Mutations in a minibinder against a bacterial transglycosylase SLT domain-containing protein

The target is a bacterial transglycosylase SLT domain-containing protein, with this sequence: MATWGLVVLAVLLLFDRAPGEQGAESAAEADPVEAARPAVTAALVDHLRSRNGSLSGEEQRRVVEAVLRSSRRHALDPYLVTAVLLVESDARPWAESGKGAIGLMQVMPHMAEKLPLAGNLATIESNVEAGCYILADNIRRLGEAQGISSYFWGRHIRGDAYLEKVERARERVRDSSPS

The binder starts from this sequence: MPLTPAERRLERVFAEYMAQAGFPPAETARLFDRILEEQGPEVRAYLREGNEDALYERVLQVASRRGERTAPEADALRFYFVVAARRVKRELQA

The predicted pose of the binder on its target:
Amino acid sequence: MATWGLVVLAVLLLFDRAPGEQGAESAAEADPVEAARPAVTAALVDHLRSRNGSLSGEEQRRVVEAVLRSSRRHALDPYLVTAVLLVESDARPWAESGKGAIGLMQVMPHMAEKLPLAGNLATIESNVEAGCYILADNIRRLGEAQGISSYFWGRHIRGDAYLEKVERARERVRDSSPS
Amino acid sequence: MPLTPAERRLERVFAEYMAQAGFPPAETARLFDRILEEQGPEVRAYLREGNEDALYERVLQVASRRGERTAPEADALRFYFVVAARRVKRELQA
Repeated sequence: MATWGLVVLAVLLLFDRAPGEQGAESAAEADPVEAARPAVTAALVDHLRSRNGSLSGEEQRRVVEAVLRSSRRHALDPYLVTAVLLVESDARPWAESGKGAIGLMQVMPHMAEKLPLAGNLATIESNVEAGCYILADNIRRLGEAQGISSYFWGRHIRGDAYLEKVERARERVRDSSPS
Repeated sequence: MPLTPAERRLERVFAEYMAQAGFPPAETARLFDRILEEQGPEVRAYLREGNEDALYERVLQVASRRGERTAPEADALRFYFVVAARRVKRELQA
């Protein structure tokens, strides 16, 4: 029976908190979502405004909220998603490539046809969601570096230039976060 | 007010894109007419030498003003108008 099976359980409970966790526990157990979300939101809004002055304040917030929501849904770094968005469209929802990629994340319509989108691909929210879905799927299949590269190259990755551009943009976005 | 040939082409291209996106033709026609009524000089300036960012801002004022559209609907309307105008501008310069 278990009088001092309880002692063993207590040690296991302490062990759940103690082992190797000082950094990991702090990061994981704090609920930074509410506190970090306003600071992250403000930093991303400022970055979008600096790159595209034609977005209204409401639009800037809608883009950032779509980024935060879809990055959370797909387990992506929101600074990575923002970096891809800036590299692909410079924060212009009206962007269209010569090959028919559209919107903030430059999604090909045929890629979007396979996705469970709530609305038209040309909308801010649906475009960001589609891009995050594709990027996350790439990363799951190929790992982060090749998954990012595949966003541009598709199946045949032919160089590192896109990855380097995205990573530089990611660093700039992260560095502009309020301190 | 009579449409120029470029504006008639823009109307047709916009209507094609909007129909493919599932928007009703009557709503598309009304929106087109209002954009030209309120922002016609800016549309004509764009078709000559204008900036897409400025066109996008001007169409936003028309597409979102009525309160009858959700923000995602206004996004799609603005997107397809700007894309249609870009196509027409390229055709004029070809």

All structures and outcomes here come from computational prediction, and none has been measured in an experiment.

The first variant, F79D/V83K, is computed to be unfavorable relative to the starting design, which serves as the baseline. Both positions lie in helix 4 of the binder, where F79 packs against the target's W94, I102 and A122, and V83 rests against the target's E96. With the mutations, the binder has no reliable predicted placement. Lysine could in principle pair with E96, but aspartate brings a short, charged side chain to a largely nonpolar patch, where shedding water is costly. That is a plausible cause, although the two mutations are not tested separately. Neither is kept.

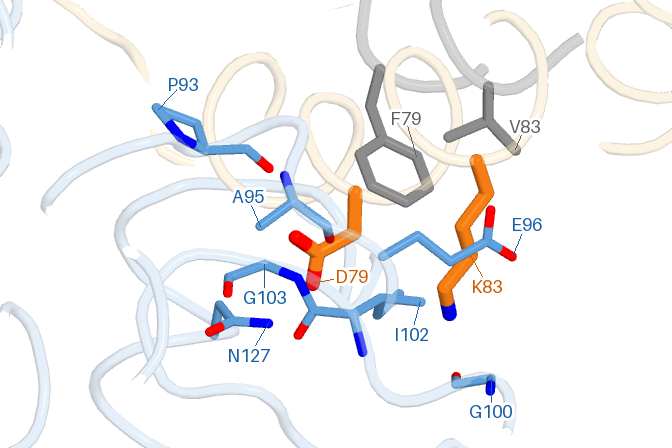
F79D/V83K is laid onto the earlier design's pose near target residues P93, A95, E96 and I102, with old side chains in gray, new ones in orange and the target's residues in blue. The close-ups each come from a single predicted structure, whose polar contacts are dashed; only those that persist from model to model count as bonds in the text.

Y80W, also in helix 4, is computed to be unfavorable. The binder's Y80 hydrogen bonds to the target's N120 and packs against N120 and A122. Tryptophan remains aromatic, but it has no hydroxyl and its double ring is wider, so it may fit poorly against this target loop. The variant's position on the target is too uncertain to check that idea, and tyrosine stays.

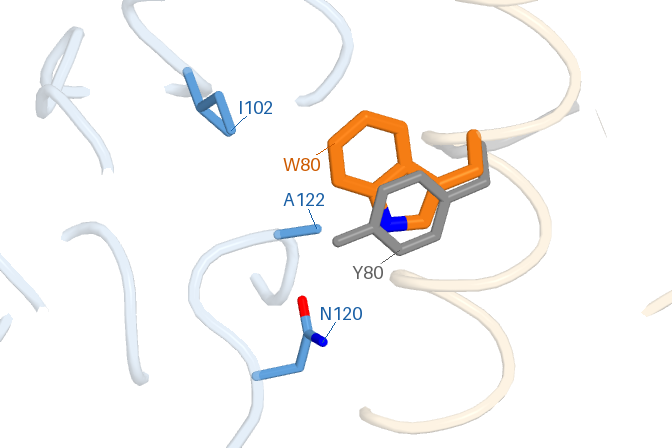
Y80W is shown with target residues I102, N120 and A122.

For R78D, the computed effect is unfavorable. In the baseline, R78 of binder helix 4 forms a salt bridge with the target's E59, while also lying near the like charge of the target's R62. Aspartate might seem a better neighbor for R62, but it gives up the salt bridge and would set a negative charge near E59. The prediction no longer settles on a bound arrangement, which suggests that pairing with E59 matters more than relieving repulsion from R62. The baseline is unchanged.

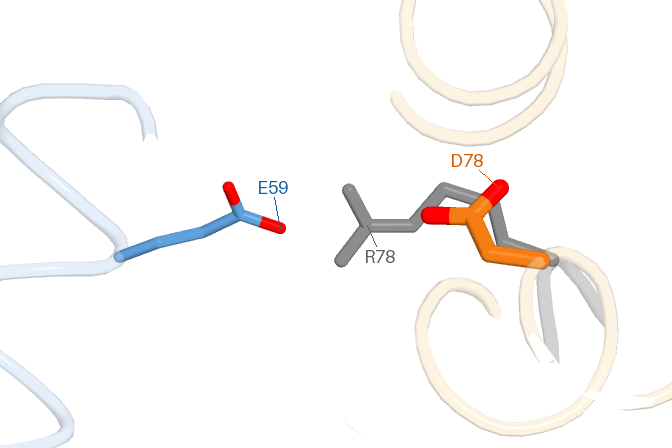
R78D is shown with target residue E59.

The mutation A76V is computed to be favorable. The alanine in binder helix 4 only grazes the target's N120 and A122, whereas valine packs against N120. Its extra methyl groups probably fill a little unused space beside the target loop. Meanwhile, the binder's Y80 loses its hydrogen bond to N120 and its packing on A122. Those contacts are evidently dispensable here, which makes shape a likelier explanation for the Y80W result than the missing hydroxyl. A76V enters the baseline.

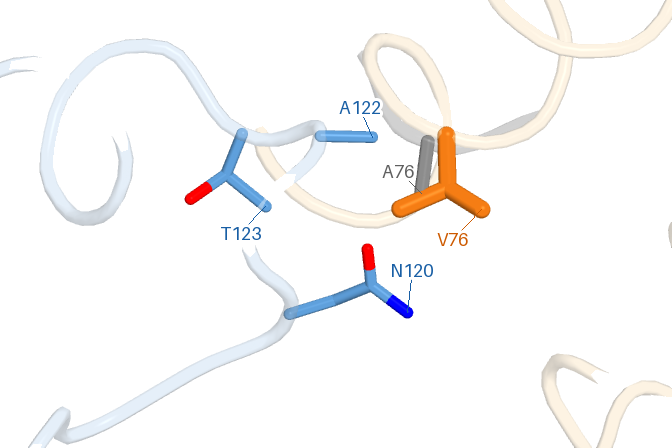
A76V is shown with target residues N120, A122 and T123.

Next, E57Q/F79G is computed to be strongly unfavorable. In this baseline, E57 of binder helix 3 makes only a glancing contact with the target's S54, while F79 still lies against the target's W94, I102 and A122. No dependable complex is predicted for the variant. Glutamine removes a charge but keeps about the same size. Glycine removes the whole ring and also tends to destabilize a helix, so it is the likelier culprit, though this pair cannot establish that. Both mutations are dropped.

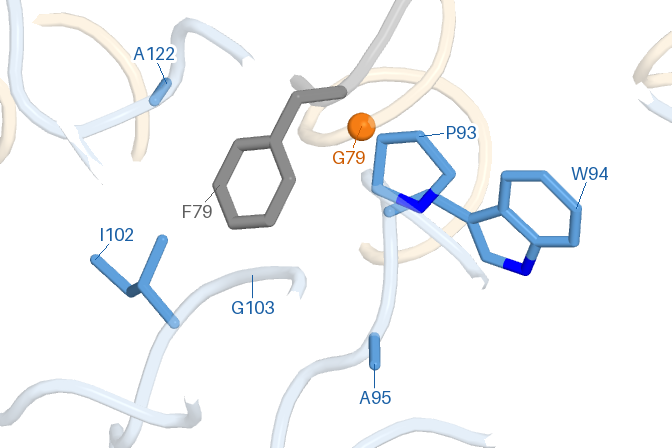
F79G is shown with target residues P93, W94, A95, I102, G103 and A122.

L60S, in binder helix 3, is computed to be strongly favorable. Leucine brushes the target's S56 and E59, and serine retains only the faint contact with E59. A helical turn away, the binder's Y56 begins to pack against the target's E59 and stops packing against P93. A smaller, polar residue may suit this polar edge of the site and give Y56 room to settle, but such modest contact changes do not fully explain so large a gain. The baseline now carries A76V/L60S.

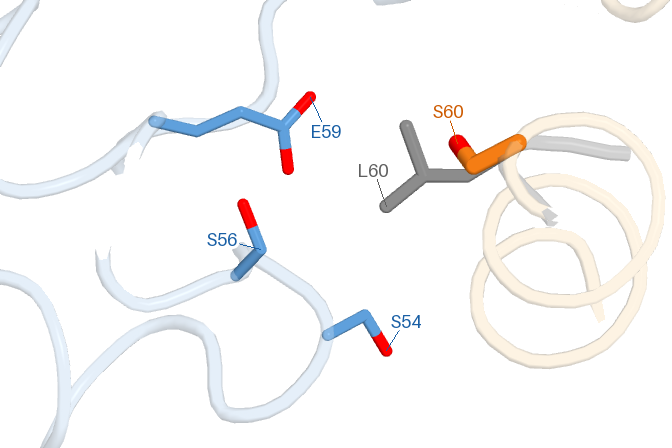
L60S is shown with target residues S54, S56 and E59.

With P72L/R78Y, the outcome is computed to be strongly unfavorable. The binder's P72, near the beginning of helix 4, packs against the target's T123, and R78 supplies the salt bridge to the target's E59. The mutated binder cannot be placed on the target with any certainty. Tyrosine has no positive charge to offer E59, and leucine lacks the backbone constraint of proline. Either change could contribute, and neither is carried forward.

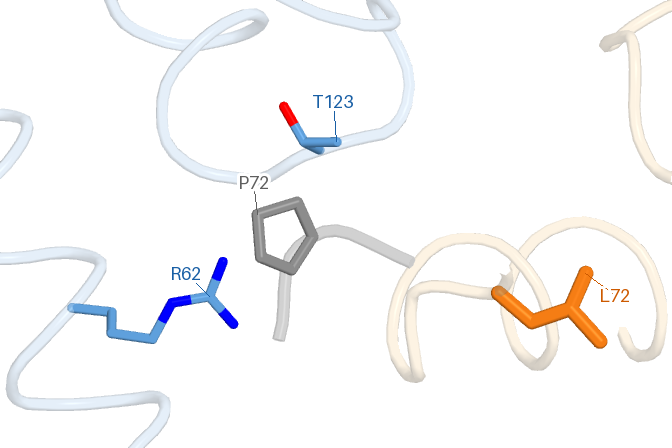
P72L is laid onto the earlier design's pose beside target residues R62 and T123.

The variant A21R/V76M is computed to be strongly unfavorable. Arginine at position 21, in binder helix 1, only skims the target's N120, as alanine does. Methionine at 76 packs against N120, as valine does. Elsewhere, the binder's E52 gains a hydrogen bond to the target's W94, and the binder's D75 loses its packing against the target's I124. Two longer side chains near N120 may crowd the loop and shift helix 4, although their separate effects are unknown. The baseline keeps A21 and V76.

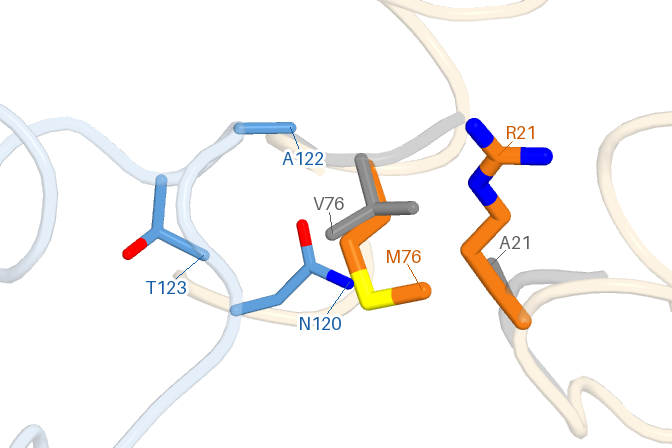
V76M and A21R are shown with target residues N120, A122 and T123.

Y56R has a strongly unfavorable computed effect. Y56, in binder helix 3, hydrogen bonds to the target's E59 and packs against both E59 and W94. Arginine might be expected to form a salt bridge with E59, yet it keeps only the W94 contact. The binder's nearby D53 also loses its backbone hydrogen bond to the target's S54, its salt bridge with R92 and its packing on W94. A new contact between the binder's F79 and the target's E96 does not compensate. The rigid tyrosine ring seems to hold this part of the interface in a way that a flexible, charged chain cannot, and Y56 is retained.

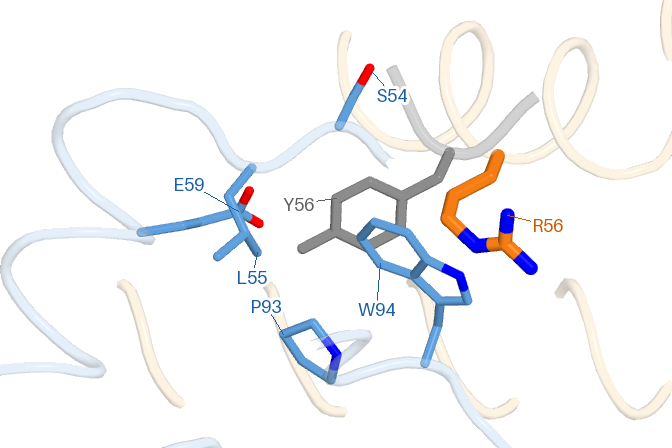
Y56R is shown with target residues S54, L55, E59, P93 and W94.

A21T/E57I is computed to be about neutral. Threonine at binder position 21 has the same marginal contact with the target's N120 as alanine. In the current baseline, the binder's E57 both hydrogen bonds to the target's S54 and packs against it, and isoleucine preserves only the packing. The backbone hydrogen bond between the binder's D53 and S54 disappears too. Unless the mutations offset each other, these bonds to S54 appear to contribute little, perhaps because water can replace them. The baseline stays as it is.

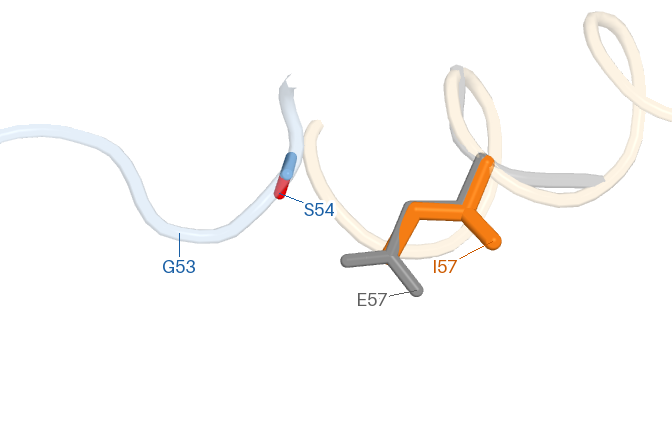
E57I is shown with target residues G53 and S54.

The combination Y56R/F79E is computed to be strongly unfavorable. It replaces both aromatic binder residues that pack against the target's W94, taking away the tyrosine hydrogen bond to E59 and bringing a negative charge toward I102 and A122. The model finds no convincing way to dock this variant. Since Y56R is already damaging alone, the share due to F79E is unclear, though a glutamate would be a poor match for that nonpolar patch. The pair is discarded.

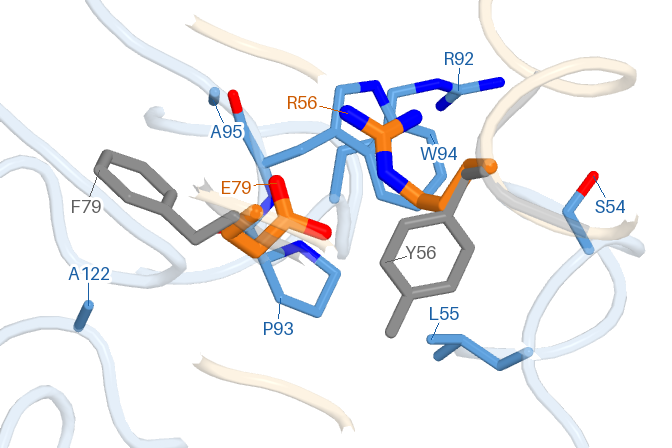
F79E and Y56R are laid onto the earlier design's pose near target residues S54, L55, R92, P93, W94, A95 and A122.

On its own, R78N is computed to be strongly unfavorable. Asparagine is neutral and much shorter than the binder's arginine, so it removes the repulsion from the target's R62 along with the salt bridge to E59. The binding geometry again becomes uncertain. Because this happens without adding a negative charge, the simplest reading of the aspartate, tyrosine and asparagine variants is that position 78 needs a long, positive side chain that reaches E59. R78 remains.

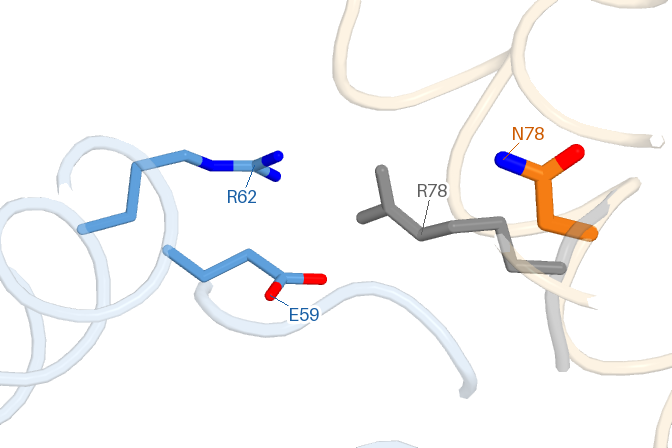
R78N is shown with target residues E59 and R62.

The single mutation F79L is computed to be unfavorable. Leucine keeps the binder docked and still packs against the target's W94 and A122, but it no longer reaches I102. The binder's D53 also loses its backbone hydrogen bond to the target's S54. Being hydrophobic thus seems to meet only part of the requirement at position 79, with the larger, flat ring needed to cover the whole patch. The baseline keeps phenylalanine.

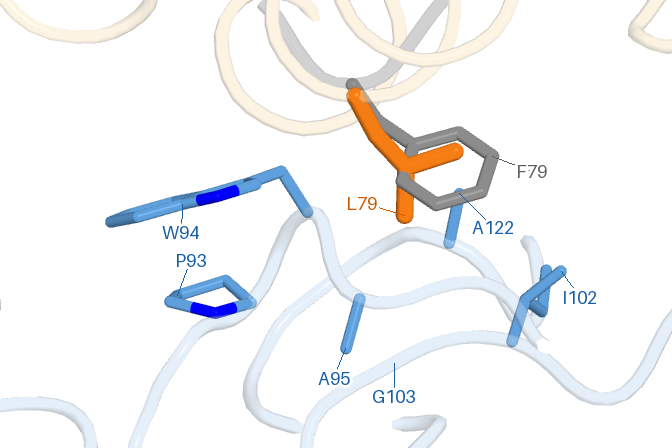
F79L is shown with target residues P93, W94, A95, I102, G103 and A122.

Taken alone, P72L is computed to be strongly unfavorable. Leucine packs against the target's T123 just as the binder's proline does, so the contacts do not account for the result. Proline often fits well in the first turn of a helix, and it may help set the start of helix 4 against the target. This variant also shows that the poor outcome of P72L/R78Y cannot be attributed to R78Y alone. P72 is kept.

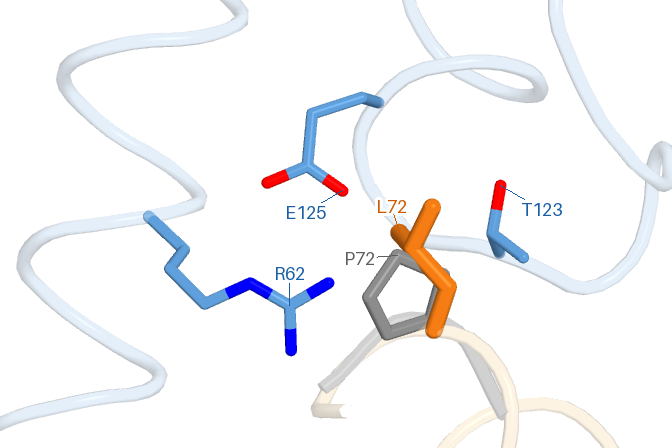
P72L is shown with target residues R62, T123 and E125.

For A21W, the change is computed to be unfavorable. Tryptophan extends from binder helix 1 to pack against the target's N120, which alanine hardly reaches. However, the binder's D75 loses its packing against the target's I124, as it does with A21R/V76M. Bulk near N120 may ease helix 4 out of its best position, so that the added contact comes at the expense of a more useful one. Alanine stays at 21.

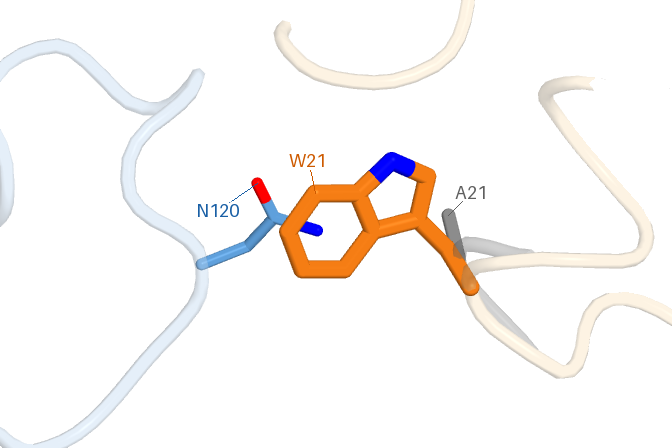
A21W is shown with target residue N120.

V13L/D53P is computed to be favorable. Position 13, in binder helix 1, has no consistent contact with the target as either valine or leucine. In helix 3, D53 makes a backbone hydrogen bond to the target's S54, forms a salt bridge with R92 and packs against W94, and proline retains only the W94 packing. Its nonpolar ring may suit the tryptophan and stiffen this part of the binder, while leucine could improve the binder's own packing. Neither mutation can be credited separately, but the lost polar contacts are evidently not essential. Both join the baseline.

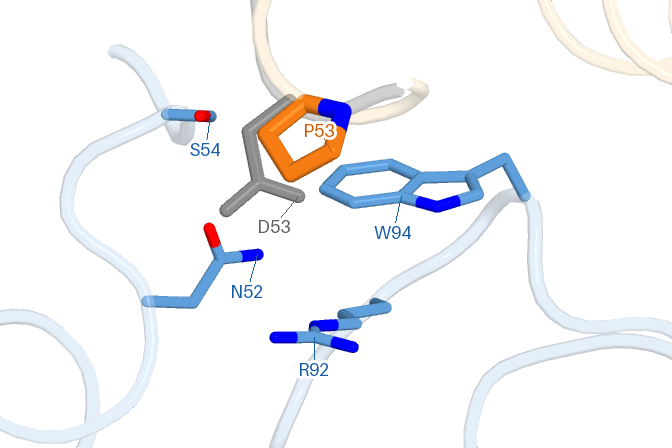
D53P is shown with target residues N52, S54, R92 and W94.

E27P is computed to make essentially no difference. The position lies in binder helix 2, and neither glutamate nor proline maintains contact with the target. Proline appears to be tolerated here, with no sign of benefit, and the mutation is not adopted.

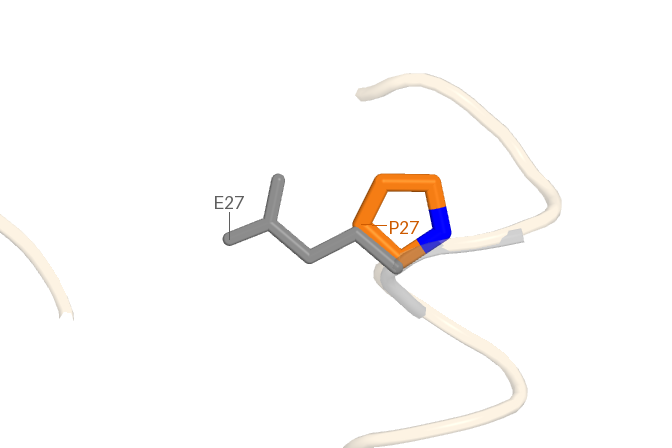
E27P is shown with no target residue close enough to be drawn.

The best design carries V13L/D53P/L60S/A76V. It is computed to be strongly favorable relative to the start, and its interface is predicted with confidence.

Its sequence is: MPLTPAERRLERLFAEYMAQAGFPPAETARLFDRILEEQGPEVRAYLREGNEPALYERVSQVASRRGERTAPEADVLRFYFVVAARRVKRELQA

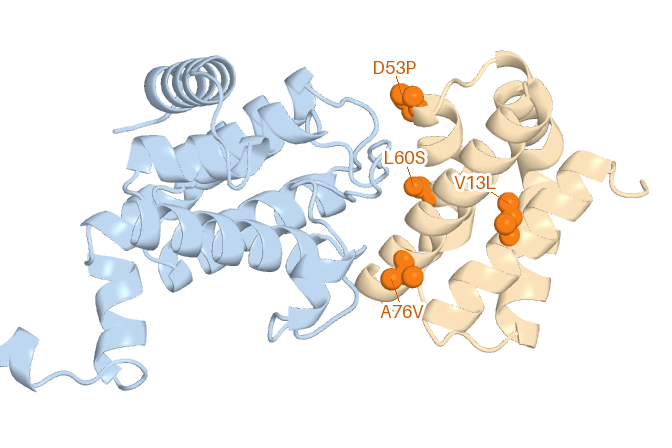
The whole final complex is shown with the target in pale blue, the binder in pale orange and the side chains that differ from the start as orange spheres.

The predictions favor a binder whose helices 3 and 4 close around the target's W94. Binder residues E52, P53, Y56, F79 and V82 pack against it, while E52 hydrogen bonds to it and R86 hydrogen bonds to its backbone. Position 79 is best served by a large aromatic side chain that also reaches the target's I102 and A122. At 56, the preferred residue is tyrosine, whose ring and hydroxyl link the target's W94 and E59.

Around this center, the predictions favor matched charges, above all a long, positive side chain at binder position 78 for the target's E59. The binder's D75 pairs with the target's R62 and hydrogen bonds to the backbone of I124, and R86 pairs with the target's E96, although neither binder residue is tested by mutation. Along the target loop from N120 to T123, compact residues fare best, with proline at binder position 72, valine at 76 and a small side chain at 21. A small, polar serine is preferred over leucine at 60.

The changes to avoid, on these predictions, are shrinking or charging F79, exchanging Y56 for arginine, removing the charge of R78, replacing P72 with leucine, and adding bulk near the target's N120 from binder positions 21 or 80. Hydrogen bonds to the target's S54 and N120 and the salt bridge to its R92 appear expendable.